Substitutions in a minibinder against RuvC

The binder covered a mostly helical surface of RuvC, the Holliday junction resolvase, here from Bacillota. This surface combined a hydrophobic patch, several arginines and loops with exposed backbone. All structures and changes in binding described here came from computation, not experiment.

Target sequence: MIILGIDPGVIFTGYGVISVKEKKPFLVDYGIIEIDREKGLPERLNGIYKRVINLCDNFCPGALALEEIYFNKNSRTALTVGHMRGAVILAAVHREVDVFTYTPLQIKQTISGYGRAAKEQIQRMVKLILGLPELPEPDHAGDALAAAICHYYIARTMGRVNRG

Starting binder, 77 residues in three helices: MSKKEKFKKLLEELKELFKRKDDNIVDDFFDIYDKFIDVGIEGNDDSDEVIEVAEEFNKWADKFYKKNKKKIRKKFQ

In silico complex, binder last:
């Protein structure tokens, strides 16, 4: 089973791909999508869309995991990230990849056992869970991996509950 | 058992791994970690007492990883 995690940002979008074998997650790939910030919003959205399409075509994920975003105000950053998330979701839909969202609280609680864990703790746990030699960098890529891992464990737990 | 009690039990099992040298310690570590994750997902009790035990578990898990890095890395290669 392949899970694609995406962490959209204004300039950088993180991605992480994990494979689940024998109930254990393994790293397949991770990195950053950078779209030319000199381009207008339409071209940047199209760029993200095409890159996510390529990730879906290359890895054939069964699920795409996104971190849920929360903004208290309609800032320019919040709107831009919202647009980028829309492009990601649309790409997944066009490849028949189911999309799942998780709050920062859910991701932290799943990975570290409680919802108030520091970001640095989350990155250490991603390293541990995937058996990585170093902390995942940059932060967006680590966050994308965290979303993917969170999806695996929550979906696994729901599968056991539903089957019982 | 409460979330705190479940975490404490898993913490003690993790600490006992440090006393062992057999070929199964890495597999048993990840089994213990999987149970820790399941308890975290099932419970929504984030009292200070639960957080303290979870933080201690995470410290010991990091220690286990550092001590057994080569064995763990081989499992993922």
């Amino acid at each position: 089973m392949i899970i694609l995690g995406i962490d959209p940002g204004v300039i950088f979008t993180g991605y992480g791909v994990i494979s689940v074998k024998e109930k254990k997650p393994f790293l397949v790939d991770y990195g950053i999508i950078e779209i030319d910030r000199e381009k207008g919003l339409p071209e940047r959205l199209n760029g993200i869309y095409k890159r996510v399409i390529n990730l879906c075509d290359n890895f054939c994920p069964g699920a795409l995991a996104l971190e849920e975003i929360y903004f208290n105000k309609n800032s320019r950053t919040a709107l831009t990230v919202g647009h980028m998330r829309g492009a990601v979701i649309l790409a997944a839909v066009h490849r028949e990849v189911d999309v799942f969202t998780y709050t920062p609280l859910q991701i932290k609680q799943t990975i570290s056992g409680y919802g108030r864990a520091a970001k640095e703790q989350i990155q250490r746990m991603v390293k541990l869970i995937l058996g990585l030699p170093e902390l995942p960098e940059p932060d967006h890529a680590g966050d994308a991996l965290a979303a993917a891992i969170c999806h695996y464990y929550i979906a696994r737990t729901m599968g056991r509950v539903n089957r019982g | 058992m409460s979330k705190k009690e479940k975490f404490k039990k898993l913490l003690e099992e993790l600490k006992e791994l440090f006393k062992r040298k057999d070929d199964n310690i890495v597999d048993d570590f990840f089994d213990i970690y999987d149970k820790f994750i399941d308890v975290g997902i099932e419970g929504n009790d984030d009292s200070d007492e639960v957080i303290e035990v979870a933080e201690e578990f995470n410290k010991w898990a990091d220690k286990f990883y550092k001590k057994n890095k080569k064995k763990i890395r081989k499992k993922f290669q």

Each round tested one substitution in the incumbent, the best binder up to that point.

1. E55K reversed a charge in the binder's third helix, where Glu55 had hydrogen-bonded to and rested against the target's Tyr114. The substitution appeared beneficial to predicted binding and was carried forward. Lys55 still lay against Tyr114, without the hydrogen bond. The binder's Asn58 gained contact with the target's Ser112, while a few contacts with the target's Gly113 and Tyr114 disappeared. These changes did not readily explain the gain.

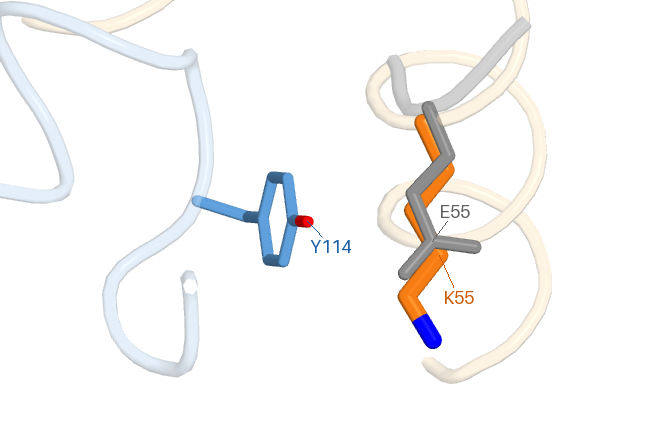
E55K beside the target's Tyr114, with the old side chain gray, the new one orange and the target blue. The close-ups each come from a single predicted structure, whose polar contacts are dashed; the text counts only contacts that most of the models share.

2. D38E lengthened an acid in the second helix that formed salt bridges with the target's Arg156 and Arg160 and a hydrogen bond with its Thr157. Swapping it in left an equally good predicted binder, and the incumbent stayed. Glu38 kept both salt bridges but lost the hydrogen bond, suggesting that charge mattered most here.

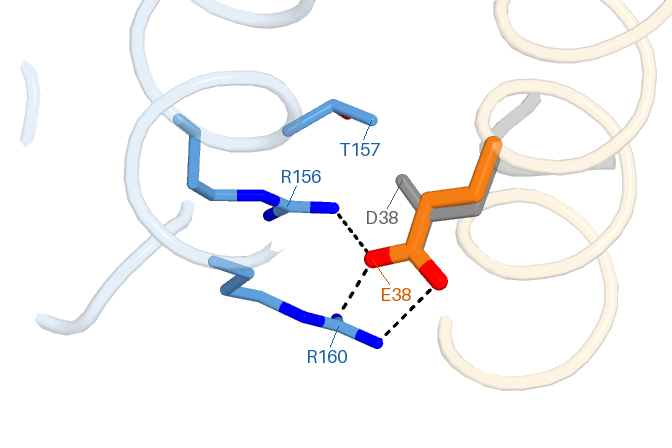
D38E with the target's Arg156, Thr157 and Arg160.

3. N58D put an acid in the third helix, where Asn58 had touched the target's Ser112 and Gln121 and hydrogen-bonded to the Ser112 backbone. The computed consequence for complex formation was a large loss. Asp58 paired with the target's Arg124 and touched its Met125, but the backbone bond was gone. Aspartate lacks asparagine's hydrogen-bond donor, and a salt bridge apparently could not compensate.

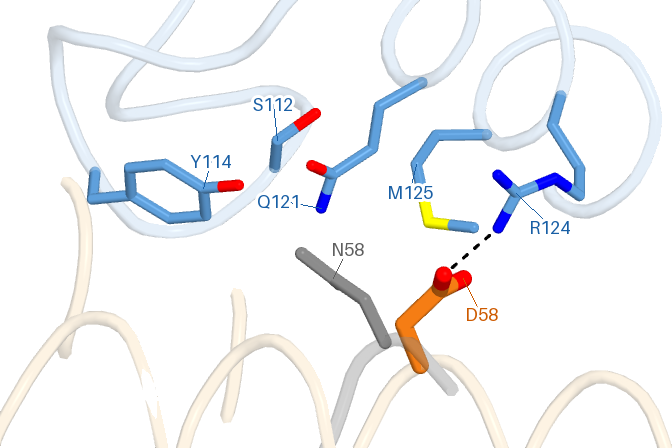
N58D with the target's Ser112, Tyr114, Gln121, Arg124 and Met125.

4. K69W replaced a third-helix lysine that touched the target's Pro133 and bonded to its backbone, close to the like-charged target residue Lys127. It appeared detrimental to modelled binding. Trp69 lay against the target's Leu132 and Pro133 without a hydrogen bond. That bond may have been worth more than added bulk or relief from repulsion.

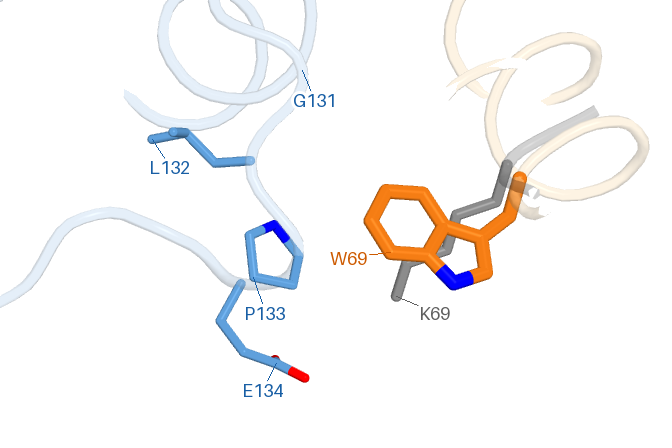
K69W with the target's Gly131, Leu132, Pro133 and Glu134.

5. F36Q exchanged a second-helix ring, which covered the target's Ser112 and Gly113, for an amide. The swap left a weaker predicted binder. Gln36 made no lasting contact with the target. Glycine leaves its backbone accessible, and a flat ring probably suited that surface better than a flexible polar chain.

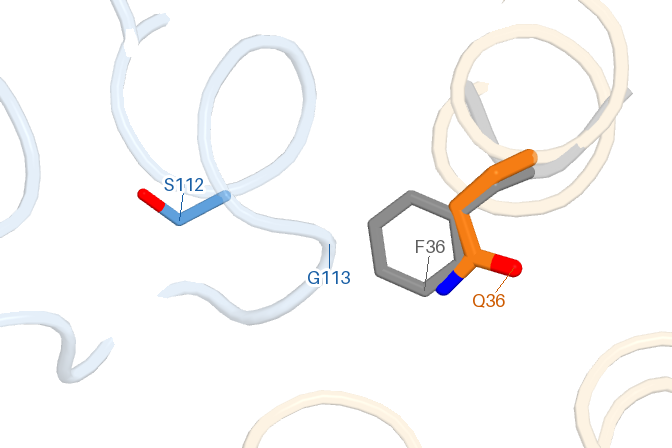
F36Q with the target's Ser112 and Gly113.

6. D34G removed a second-helix side chain that formed a salt bridge with the target's Arg156. The predicted effect on complex formation was a loss. Gly34 only grazed Arg156, although the binder's Asp27 newly paired with the target's Lys24. The missing bridge was a likely cause, perhaps along with glycine's tendency to destabilize helices.

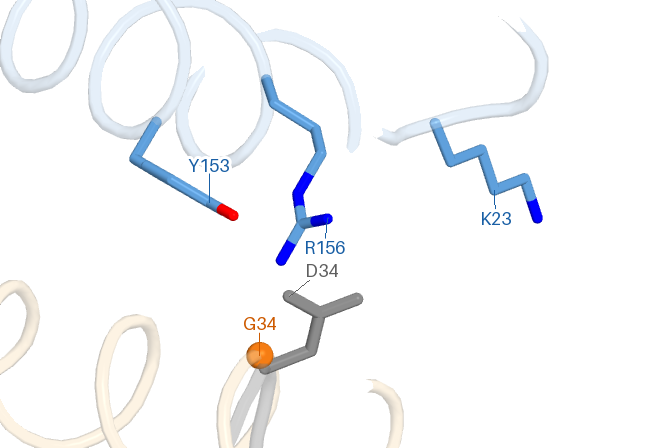
D34G with the target's Lys23, Tyr153 and Arg156.

7. R73M neutralized a third-helix residue that leaned on the target's Pro133. It appeared inconsequential for predicted binding and was not kept. Met73 touched the same proline, so a long side chain seemed sufficient, charged or not.

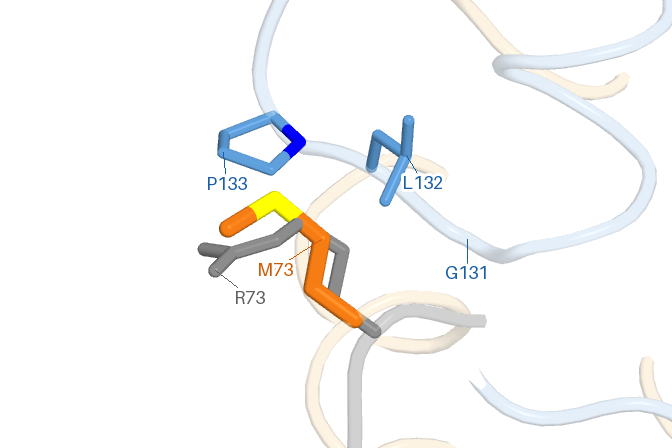
R73M with the target's Gly131, Leu132 and Pro133.

8. F36S put a small polar residue in place of the ring over the target's Ser112 and Gly113. The resulting binder was predicted to be far weaker. Ser36 had no stable target contact, and the backbone of the binder's Gly40 lost its bond to the target's Gln109. As with glutamine, losing the ring's coverage was the likely cost, and serine filled even less of the space.

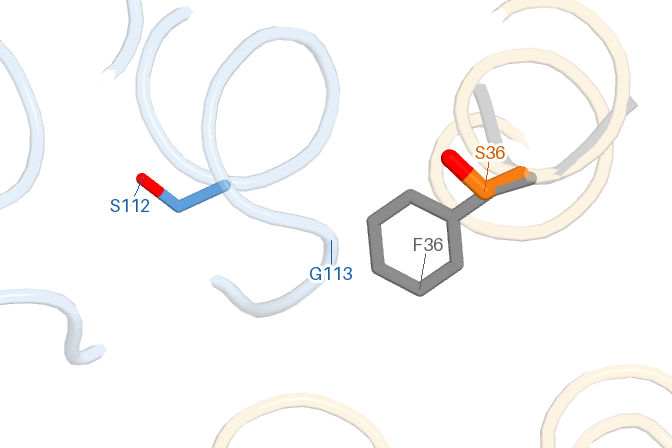
F36S with the target's Ser112 and Gly113.

9. F30Y added a hydroxyl to a second-helix ring that only brushed the target's Lys24, Leu128 and Ile129. The computed consequence was a gain, and this design, carrying E55K+F30Y, became the incumbent. Tyr30 hydrogen-bonded to the backbone of the target's Leu128. The hydroxyl probably anchored a loosely placed ring with little change in shape.

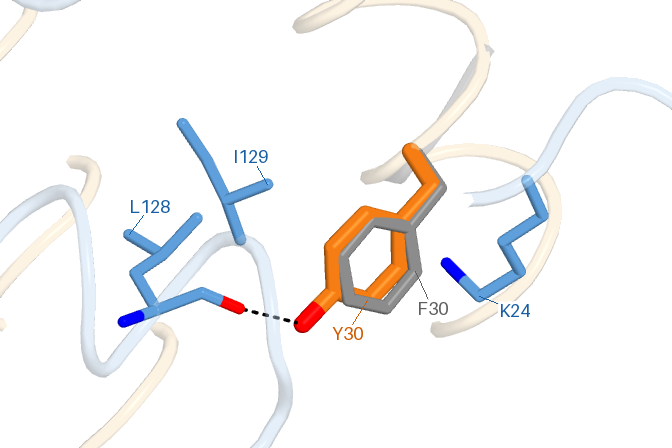
F30Y with the target's Lys24, Leu128 and Ile129.

10. N58D was tried on the new incumbent, whose Asn58 still bonded to the target's Ser112 backbone and touched its Gln121. It again appeared detrimental to predicted binding. Asp58 touched the target's Ser112 and Met125, and the binder's Asp62 lost its salt bridge to the target's Arg124. The backbone bond vanished in both attempts, making it the likeliest shared cause.

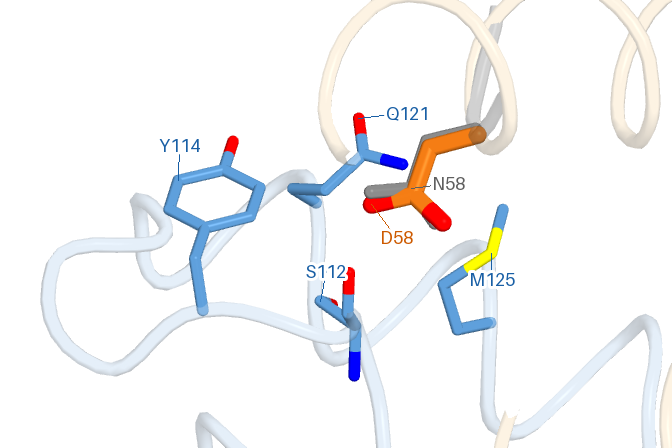
N58D with the target's Ser112, Tyr114, Gln121 and Met125.

11. D38E also recurred, at the acid that engaged the target's Arg156, Thr157 and Arg160. Swapping it in left modelled affinity about the same, so Asp38 stayed. This time Glu38 bridged only to Arg156, suggesting that the exact pairing could vary while the charge remained.

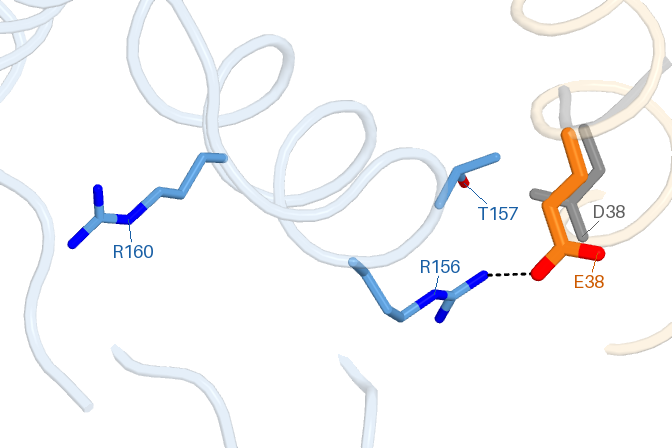
D38E with the target's Arg156, Thr157 and Arg160.

12. D45S altered a binder loop residue with no persistent target contact. It made no appreciable difference to predicted complex formation and was not retained. Ser45 did not engage the target either, which probably explained the tolerance.

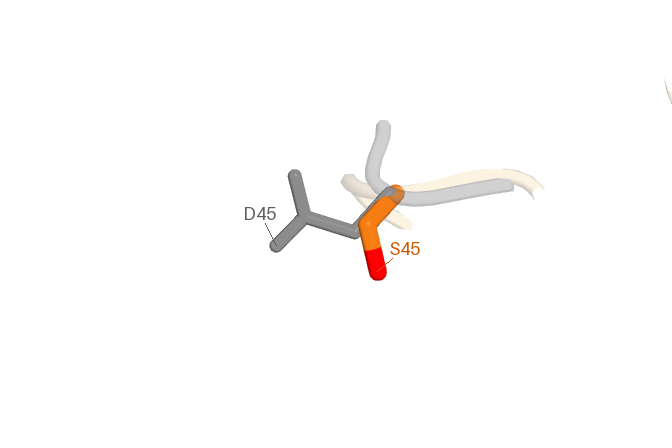
D45S, with no target residue near enough to draw.

13. D46K reversed the charge of the next loop residue, which hydrogen-bonded to the target's Gln109. It appeared inconsequential for computed binding, and the incumbent stood. Lys46 found no steady partner, and the backbone of the binder's Gly43 also let go of Gln109. These loop bonds apparently contributed little.

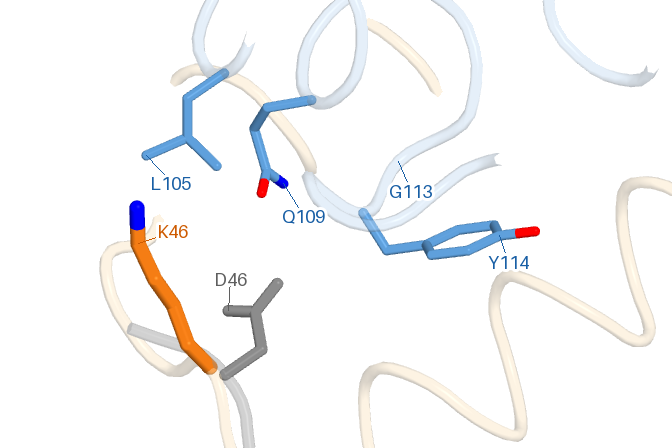
D46K with the target's Leu105, Gln109, Gly113 and Tyr114.

14. K3R changed a first-helix lysine that scarcely reached the target's Gln109. The swap gave an equally good predicted binder and was not carried forward. Arg3 merely skimmed the target's Gln109 and Gly113, probably too lightly to matter.

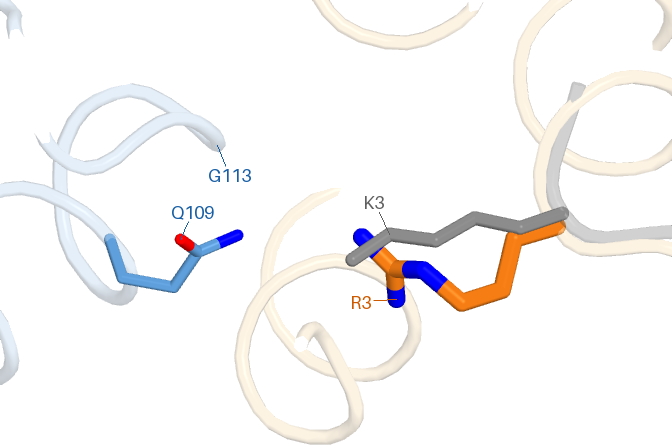
K3R with the target's Gln109 and Gly113.

15. A54Y enlarged a third-helix residue that sat against the target's Tyr114. The predicted result for complex formation was a large loss. Tyr54 touched the target's Gly113 and Tyr114 and bonded to the Gly113 backbone, but the binder's Tyr33, Phe36 and Ile41 lost contact with the target's Met125, Ser112 and Thr110, respectively. The ring may have wedged the second helix away, so that a local gain cost packing elsewhere.

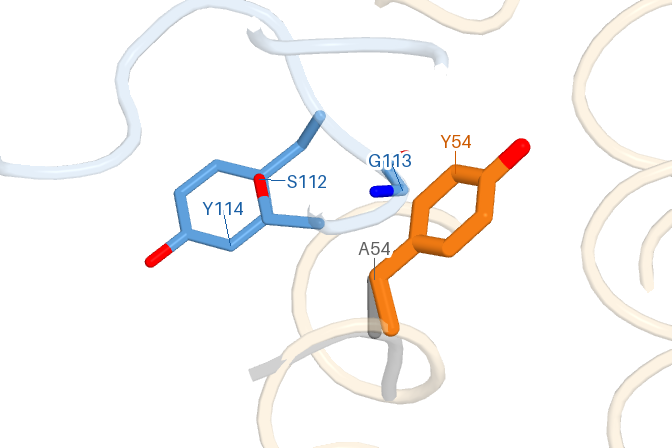
A54Y with the target's Ser112, Gly113 and Tyr114.

16. Y30L replaced the tyrosine bonded to the target's Leu128 backbone with an aliphatic residue. It appeared strongly detrimental to predicted binding. Leu30 touched only the target's Lys24. Together with the phenylalanine comparison, this suggested that the position benefited from a hydroxyl held at the reach of an aromatic ring.

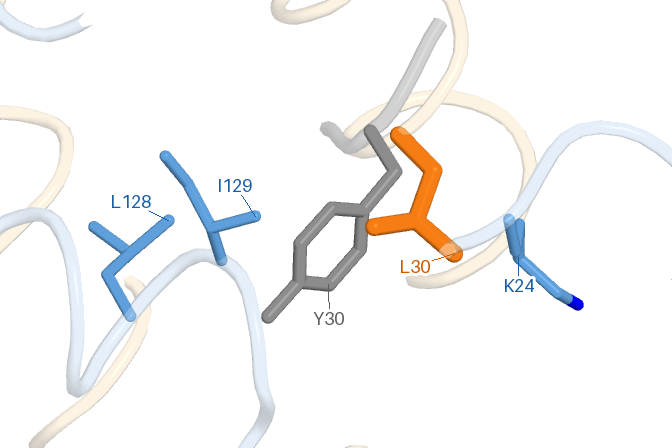
Y30L with the target's Lys24, Leu128 and Ile129.

The best design overall was E55K+F30Y. It was predicted to bind far better than the starting design, and its interface was modelled with confidence.

Final sequence: MSKKEKFKKLLEELKELFKRKDDNIVDDFYDIYDKFIDVGIEGNDDSDEVIEVAKEFNKWADKFYKKNKKKIRKKFQ

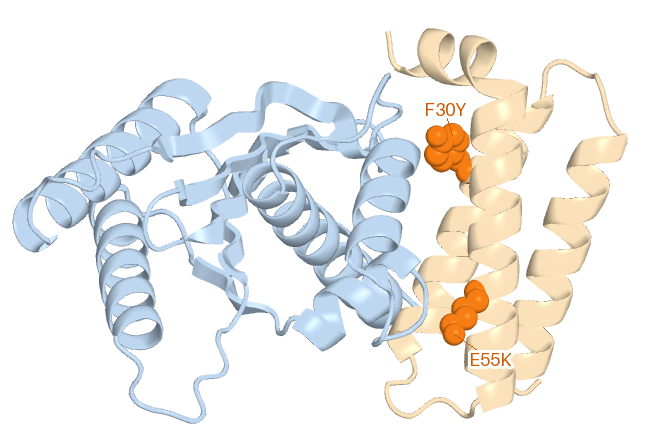
The final complex, with the target pale blue, the binder pale orange and the side chains introduced by E55K+F30Y as orange spheres.

Against this target, the predictions favored side chains that could hydrogen-bond to exposed backbone: the binder's Tyr30, Asn58 and Lys69, reaching the target's Leu128, Ser112 and Pro133. They also favored an aromatic ring at binder position 36, acids at 34 and 38 facing the target's arginines, and a small residue at 54, with lysine preferred to glutamate at 55. The binder's Tyr33, Ile37, Ile41, Tyr65 and Phe76 supplied much of the modelled hydrophobic contact, though none was varied. Binder positions 3, 45, 46 and 73 tolerated the substitutions tried. The changes to avoid were a polar residue at 36, glycine at 34, bulk at 54, and giving up the backbone bonds at 30, 58 or 69 for a salt bridge or nonpolar contact.